Researcher: A phenylalanine on the target's opening helix faces the nanobody's CDR3 loop, at a site that also includes a strand edge and an acidic cluster. The target is an endonuclease domain-containing protein from Bacteroidota, possibly just one domain of it.

Target sequence: MNAYKRVLSFAREMRKNPTPAEKYFWGKVRNRQLDGKKFNRQFIMQHDEVMDVPHFFIADFYCHEHRLVVELDGGIHKQQADYDKIREEVLKEMGFSIIRFPNELVLGDWPTVERRLRSCWL

Starting nanobody: QVQLVESGGGLVQAGGSLRLSCAASGRTLEIYLMGWFRQAPGKEREIVGAIDTSTGGTYYADSVRGRVTISRDYAQNTVYLQMNSLKPEDTAVYYCAAALFYSRRGLPDPKMYAYWGQGTQVTVSS

Predicted structure:
Amino acid sequence: MNAYKRVLSFAREMRKNPTPAEKYFWGKVRNRQLDGKKFNRQFIMQHDEVMDVPHFFIADFYCHEHRLVVELDGGIHKQQADYDKIREEVLKEMGFSIIRFPNELVLGDWPTVERRLRSCWL
Amino acid sequence: QVQLVESGGGLVQAGGSLRLSCAASGRTLEIYLMGWFRQAPGKEREIVGAIDTSTGGTYYADSVRGRVTISRDYAQNTVYLQMNSLKPEDTAVYYCAAALFYSRRGLPDPKMYAYWGQGTQVTVSS
Repeated sequence: MNAYKRVLSFAREMRKNPTPAEKYFWGKVRNRQLDGKKFNRQFIMQHDEVMDVPHFFIADFYCHEHRLVVELDGGIHKQQADYDKIREEVLKEMGFSIIRFPNELVLGDWPTVERRLRSCWL
Repeated sequence: QVQLVESGGGLVQAGGSLRLSCAASGRTLEIYLMGWFRQAPGKEREIVGAIDTSTGGTYYADSVRGRVTISRDYAQNTVYLQMNSLKPEDTAVYYCAAALFYSRRGLPDPKMYAYWGQGTQVTVSS
């Protein structure tokens, strides 16, 4: 079984079973509703290759026009933040931008999320 | 393709320490994101922590943060879970697991991990 088939299956399952914050975010950005931008959910990207084996990353949301990865987080702890910094550096070297929102911000203060998203392309 | 075998479990007194090992064979562990999970009787399997073996980045669940460390040894093709200040609630079967991709939401989800060891029992007495 190859790595790509496994990542495809997992991404499909996540699209089928979104978290409440993911469902809300998608409802706000789908169909180019936010400034005409196209967002994809559970977007598969290859971020490196180790020993000729591709490593994939599944982004919660991705805006193609701005190479913007959006990650929703149920909670941020120092250790997970450090882990994310390492991966963020790899993605930035590949030309992506990354923005993260806590789930409670997405669900409770969409105007702030919207303003921060717009700052990535204004 | 990769086979994983956990070892190092056993009986330990509360407050004690234990190091679990996950020996990998068939493929080098360098190509995997490695996770440690545990399952107590009557509970669902839950993440303890994970390591991206290529970068060294780690993650730890809140229930164990500050008490555990995950490390790797490429020469031995092994990952370790060092557990300190053990509590009776740490009693569980501990599993190591390997994944070929990363999803932030998927990191604690057992379905992200394609390969699993058979598990090793850790029992913490009061």

Numbering runs sequentially along each chain, without an antibody scheme. What evidence are we discussing?

Modeller: Every structure and every effect on binding here comes from computation, with nothing measured.

Researcher: What does lysine in place of Arg104, in CDR3, do?

Modeller: Computed binding holds level, so the starting design remains the current lead. Arginine forms salt bridges with target Asp73 and Asp84, while lysine pairs with target Asp60, Glu71 and Asp73. This acidic cluster seems to offer partners for either positive side chain.

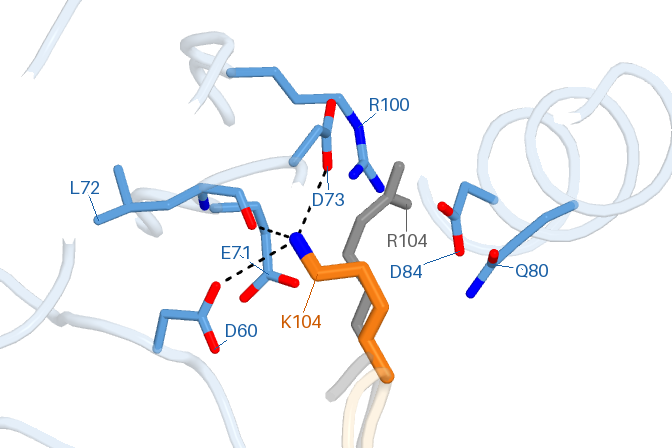
Lysine (orange) in place of Arg104 (gray), with target residues including Asp60, Glu71, Asp73 and Asp84 in blue. These views use one predicted model apiece and draw its polar contacts as dashes; a bond that most other predictions lack is treated as absent in the text.

Researcher: And histidine in place of Ile31, in CDR1?

Modeller: It is predicted to be tolerated, without benefit, and is not kept. Histidine gives up packing against target Met51 and Val53 but retains Val50 and the backbone hydrogen bond to His55, suggesting that the lost packing matters little.

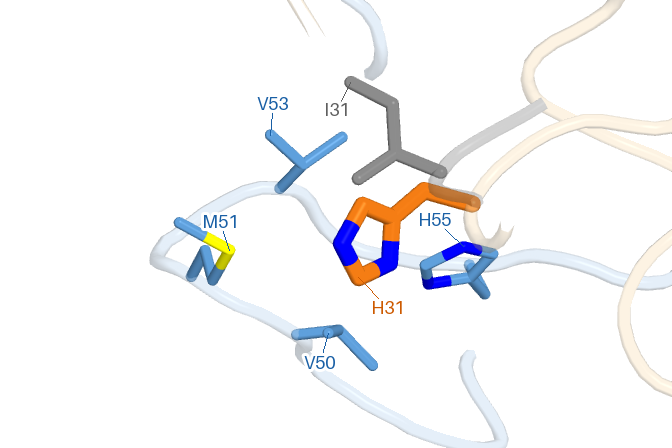
Histidine in place of Ile31, with target Val50, Met51, Val53 and His55.

Researcher: How about a change in each loop: threonine in place of Arg27, lysine in place of Gly57 and threonine in place of Ser103?

Modeller: That variant underperforms badly in silico. Ser103 rests against target Met14 and Ile58, while the other two only graze the surface. A branched threonine might crowd that spot, but no reliable bound structure emerges, and no single change can be blamed.

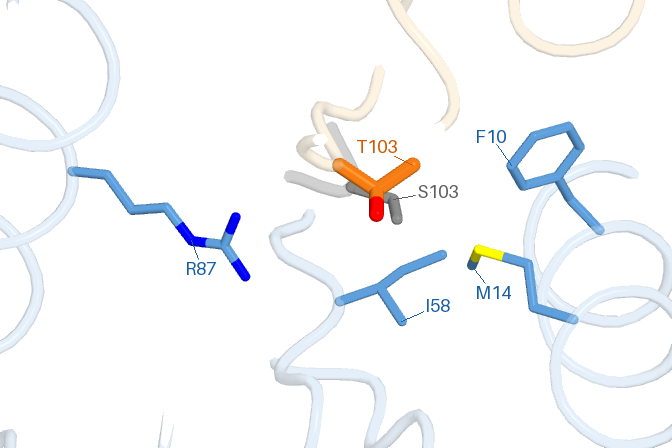
Threonine in place of Ser103, with target Phe10, Met14, Ile58 and Arg87.

Researcher: What about lysine in place of Glu30, in CDR1?

Modeller: Predicted affinity is about the same, and glutamate stays. It lies against target Val50, which lysine merely brushes. Neither forms a salt bridge, which may explain why reversing the charge does so little.

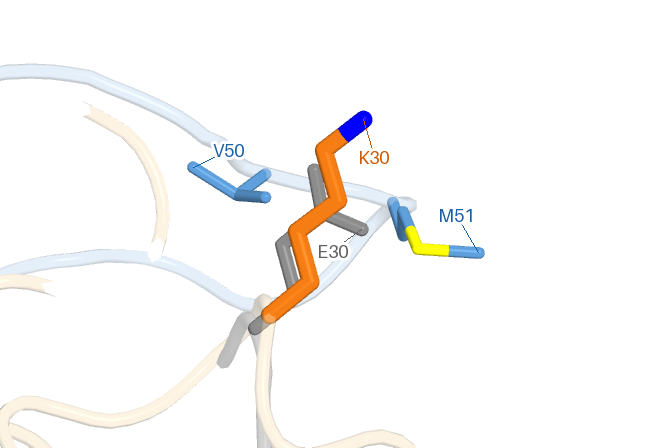
Lysine in place of Glu30, with target Val50 and Met51.

Researcher: And leucine in place of Arg27, isoleucine in place of Ser54 and lysine in place of Phe101?

Modeller: Computed binding goes down steeply, and the nanobody's placement becomes uncertain. In the current lead, CDR3's Phe101 nestles among target Arg6, Val7, Phe10, Phe56 and Ile58. Putting a charge in that largely hydrophobic pocket is a plausible cause, though the accompanying changes may contribute.

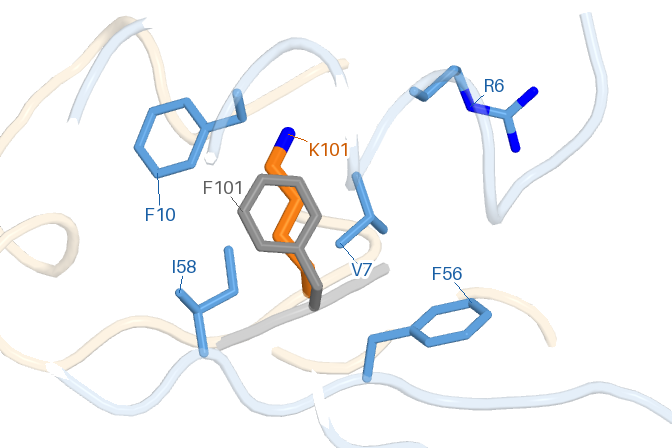
Lysine in place of Phe101, with target Arg6, Val7, Phe10, Phe56 and Ile58.

Researcher: What happens with arginine in place of Ser54, in CDR2?

Modeller: It is predicted to boost binding, and this variant becomes the current lead. Serine has no consistent partner, whereas the longer, positive arginine forms a salt bridge with target Asp48 and leans on Val50. Other contacts appear too, including a salt bridge from binder Arg104 to target Glu71, so the benefit may not be purely local.

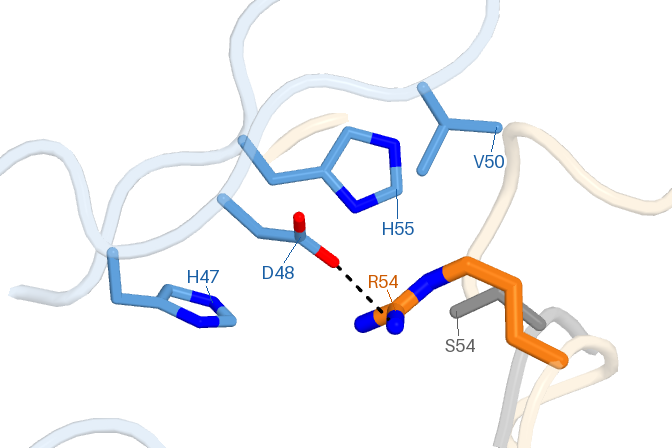
Arginine in place of Ser54, with target His47, Asp48, Val50 and His55.

Researcher: How about serine in place of Tyr59, methionine in place of Arg105 and glycine in place of Ala114?

Modeller: Together they are predicted to be severely damaging, leaving no trustworthy arrangement to inspect. In CDR3, Arg105 pairs with target Glu22 and hydrogen-bonds to the backbone of target Asn17, neither of which methionine's side chain can do. That loss may matter, but the other changes also trim side chains near target Gln79, Tyr83 and Arg6.

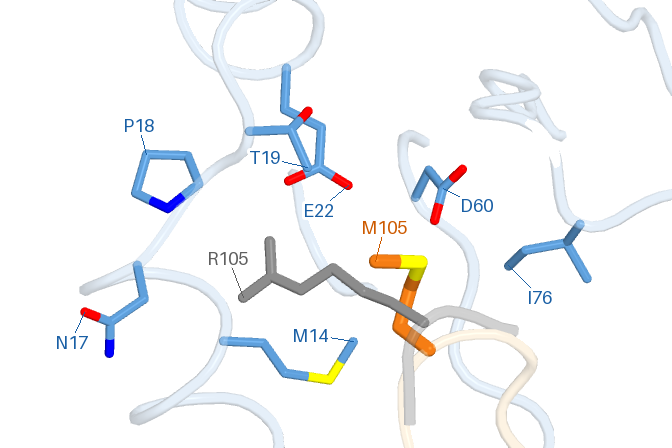
Methionine in place of Arg105, with target Met14, Asn17, Thr19 and Glu22.

Researcher: And aspartate in place of Ile31, arginine in place of Tyr102 and phenylalanine in place of Arg104?

Modeller: Predicted affinity is far lower. Positions 31 and 102 keep their backbone hydrogen bonds, but Asp31 loses isoleucine's packing, and Arg102 loses tyrosine's contacts with target Tyr83, Asp84 and Arg87. Phe104 settles against target Gln80, Tyr83 and Arg87, with no charge to offer the acidic cluster. Backbone pairing apparently cannot make up for these combined losses.

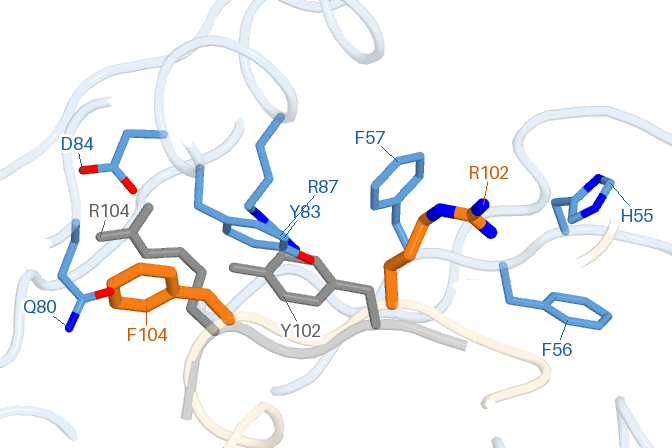
Arginine in place of Tyr102 and phenylalanine in place of Arg104, with target Phe57, Gln80, Tyr83, Asp84 and Arg87.

Researcher: What does aspartate in place of Leu107, in CDR3, do?

Modeller: It is predicted to diminish binding greatly. Leucine sits against target Tyr83, and with aspartate the complex cannot be modelled with confidence. Drawing a carboxylate out of water to face an aromatic ring is probably costly.

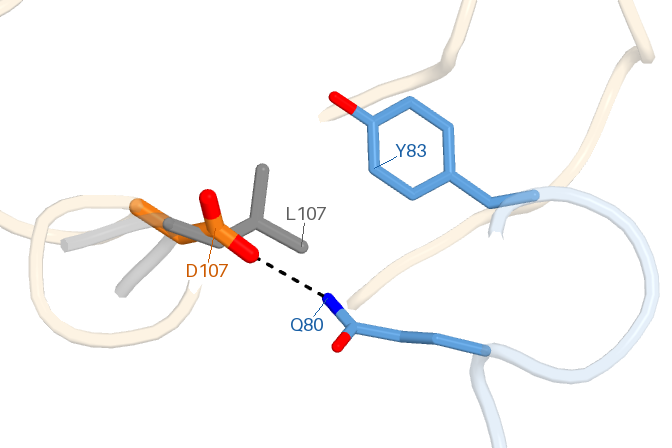
Aspartate in place of Leu107, with target Gln80 and Tyr83.

Researcher: What about phenylalanine in place of Tyr59, lysine in place of Gly106 and threonine in place of Leu107?

Modeller: This variant heavily underperforms the current lead in silico, and its geometry is unresolved. Threonine offers less nonpolar surface to target Tyr83, and lysine may not fit where glycine skims target Phe10. Neither possibility can be separated from the loss of the Tyr59 hydroxyl.

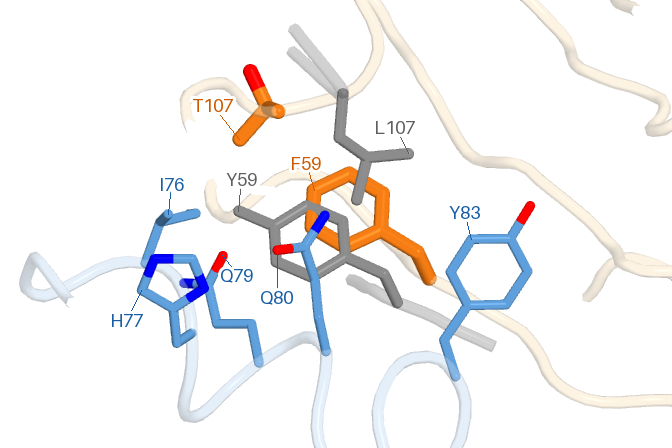
Phenylalanine in place of Tyr59 and threonine in place of Leu107, with target Gln79, Gln80 and Tyr83.

Researcher: And serine in place of Arg54, valine in place of Pro108 and aspartate in place of Ala114?

Modeller: Computed binding goes up, and all three carry forward into the current lead. In CDR3, Asp114 adds a salt bridge to target Arg6, which alanine only touches, and also meets target Met1. Val108 just reaches target Ile76, while Ser54 gives up the bridge to target Asp48. The nanobody shifts, so its Leu29 takes over Ile31's backbone hydrogen bond to target His55, and its Tyr32 meets target His55 and Phe56. The new charge pair is a plausible contributor, but removing proline could also reshape the loop.

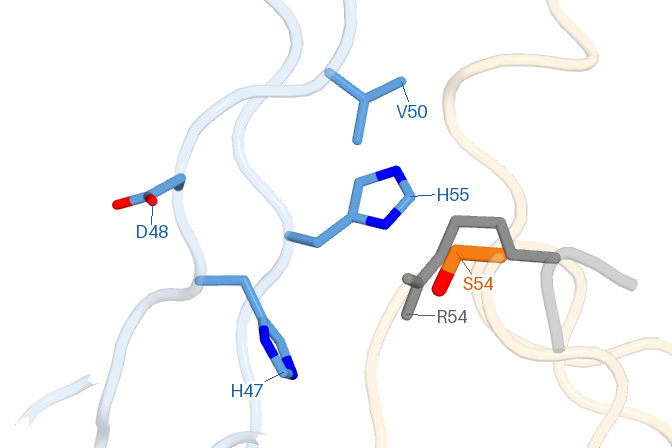
Serine in place of Arg54, with target His47, Asp48, Val50 and His55.

Researcher: How does methionine in place of Phe101 fare?

Modeller: Predicted affinity is much lower. Methionine occupies the same pocket but loses contact with target Ile58. Since this change stands alone, it suggests that being hydrophobic is not enough and that the ring's shape matters.

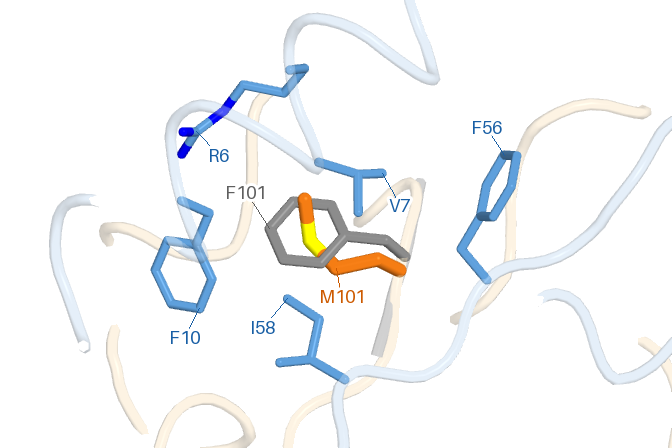
Methionine in place of Phe101, with target Arg6, Val7, Phe10, Phe56 and Ile58.

Researcher: And tryptophan in place of Tyr32, tyrosine in place of Arg105 and aspartate in place of Gly106?

Modeller: The combination is predicted to be highly damaging and yields no dependable complex. Tyr32, in CDR1, hydrogen-bonds to target His47 and lies against His55, Phe56 and Phe57, where tryptophan may be too bulky. The variant also removes the positive partner of target Glu22 and a flexible glycine, so the cause remains open.

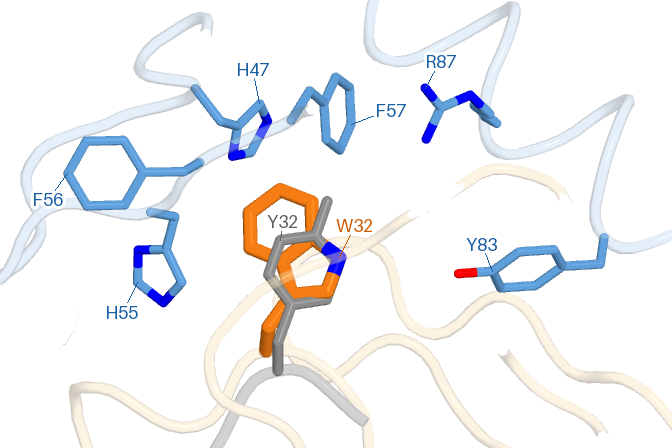
Tryptophan in place of Tyr32, with target His47, His55, Phe56 and Phe57.

Researcher: What about phenylalanine in place of Met112, in CDR3?

Modeller: Computed binding goes down sharply. Both side chains touch target Phe10, so the contacts do not explain the drop.

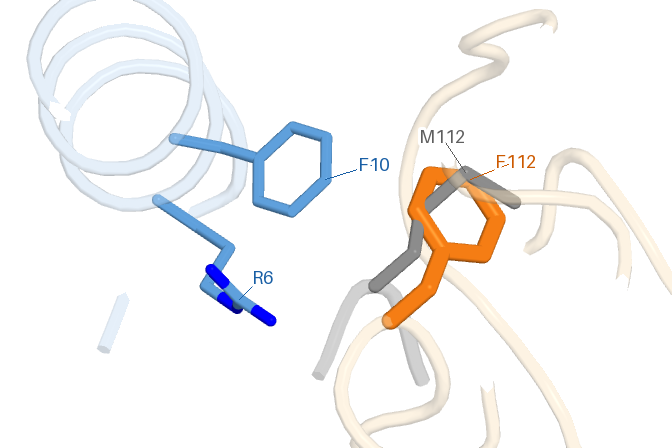
Phenylalanine in place of Met112, with target Arg6 and Phe10.

Researcher: And asparagine in place of both Asp52 and Tyr59, with serine in place of Arg104?

Modeller: In silico, that variant underperforms by a wide margin. The two CDR2 changes lose hydrogen bonds to target Tyr83 and Gln79. Ser104 hydrogen-bonds to target Glu71 but cannot replace arginine's salt bridges with Glu71, Asp73 and Asp84. Any of these losses could contribute.

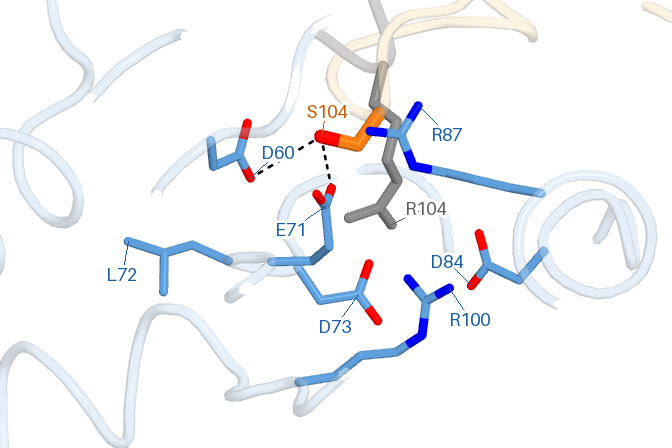
Serine in place of Arg104, with target Glu71, Asp73 and Asp84.

Researcher: Which design is best overall?

Modeller: The one with valine in place of Pro108 and aspartate in place of Ala114, with position 54 back to its original serine. Its predicted affinity is far higher than the starting design's, and its interface is modelled with confidence.

Final nanobody: QVQLVESGGGLVQAGGSLRLSCAASGRTLEIYLMGWFRQAPGKEREIVGAIDTSTGGTYYADSVRGRVTISRDYAQNTVYLQMNSLKPEDTAVYYCAAALFYSRRGLVDPKMYDYWGQGTQVTVSS

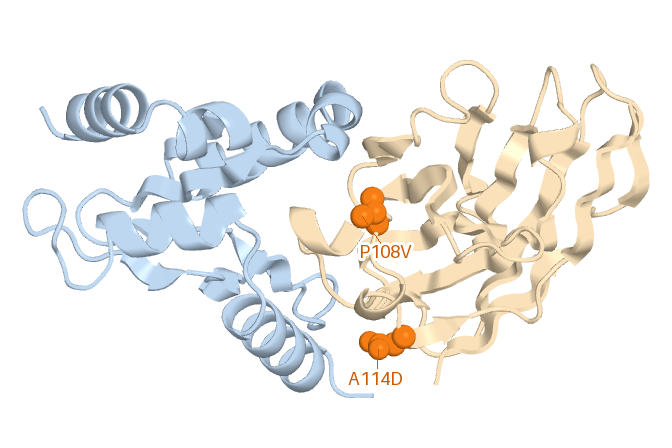
The final complex, with the target pale blue, the binder pale orange and side chains that differ from the start as orange spheres.

Researcher: What does this target want from a binder?

Modeller: The predictions favor an interface built around CDR3. Phe101 fills the hydrophobic pocket beside target Phe10, and Tyr102 pairs its backbone with target Phe56 and Ile58. Arginine or lysine at 104 meets the acidic cluster, while Arg105 pairs with target Glu22. They also favor keeping nonpolar leucine at 107 and flexible methionine at 112.

Around that core, complementary charges look useful: Arg54 opposite target Asp48 helps alone but is dispensable, and Asp114 opposite target Arg6 is supported only in combination. Positions 30 and 31 show some latitude. The clearest things to avoid are methionine at 101, aspartate at 107 and phenylalanine at 112. Removing the positive charge at 104 or 105, or replacing Gly106, also looks risky, though that evidence comes only from combined changes.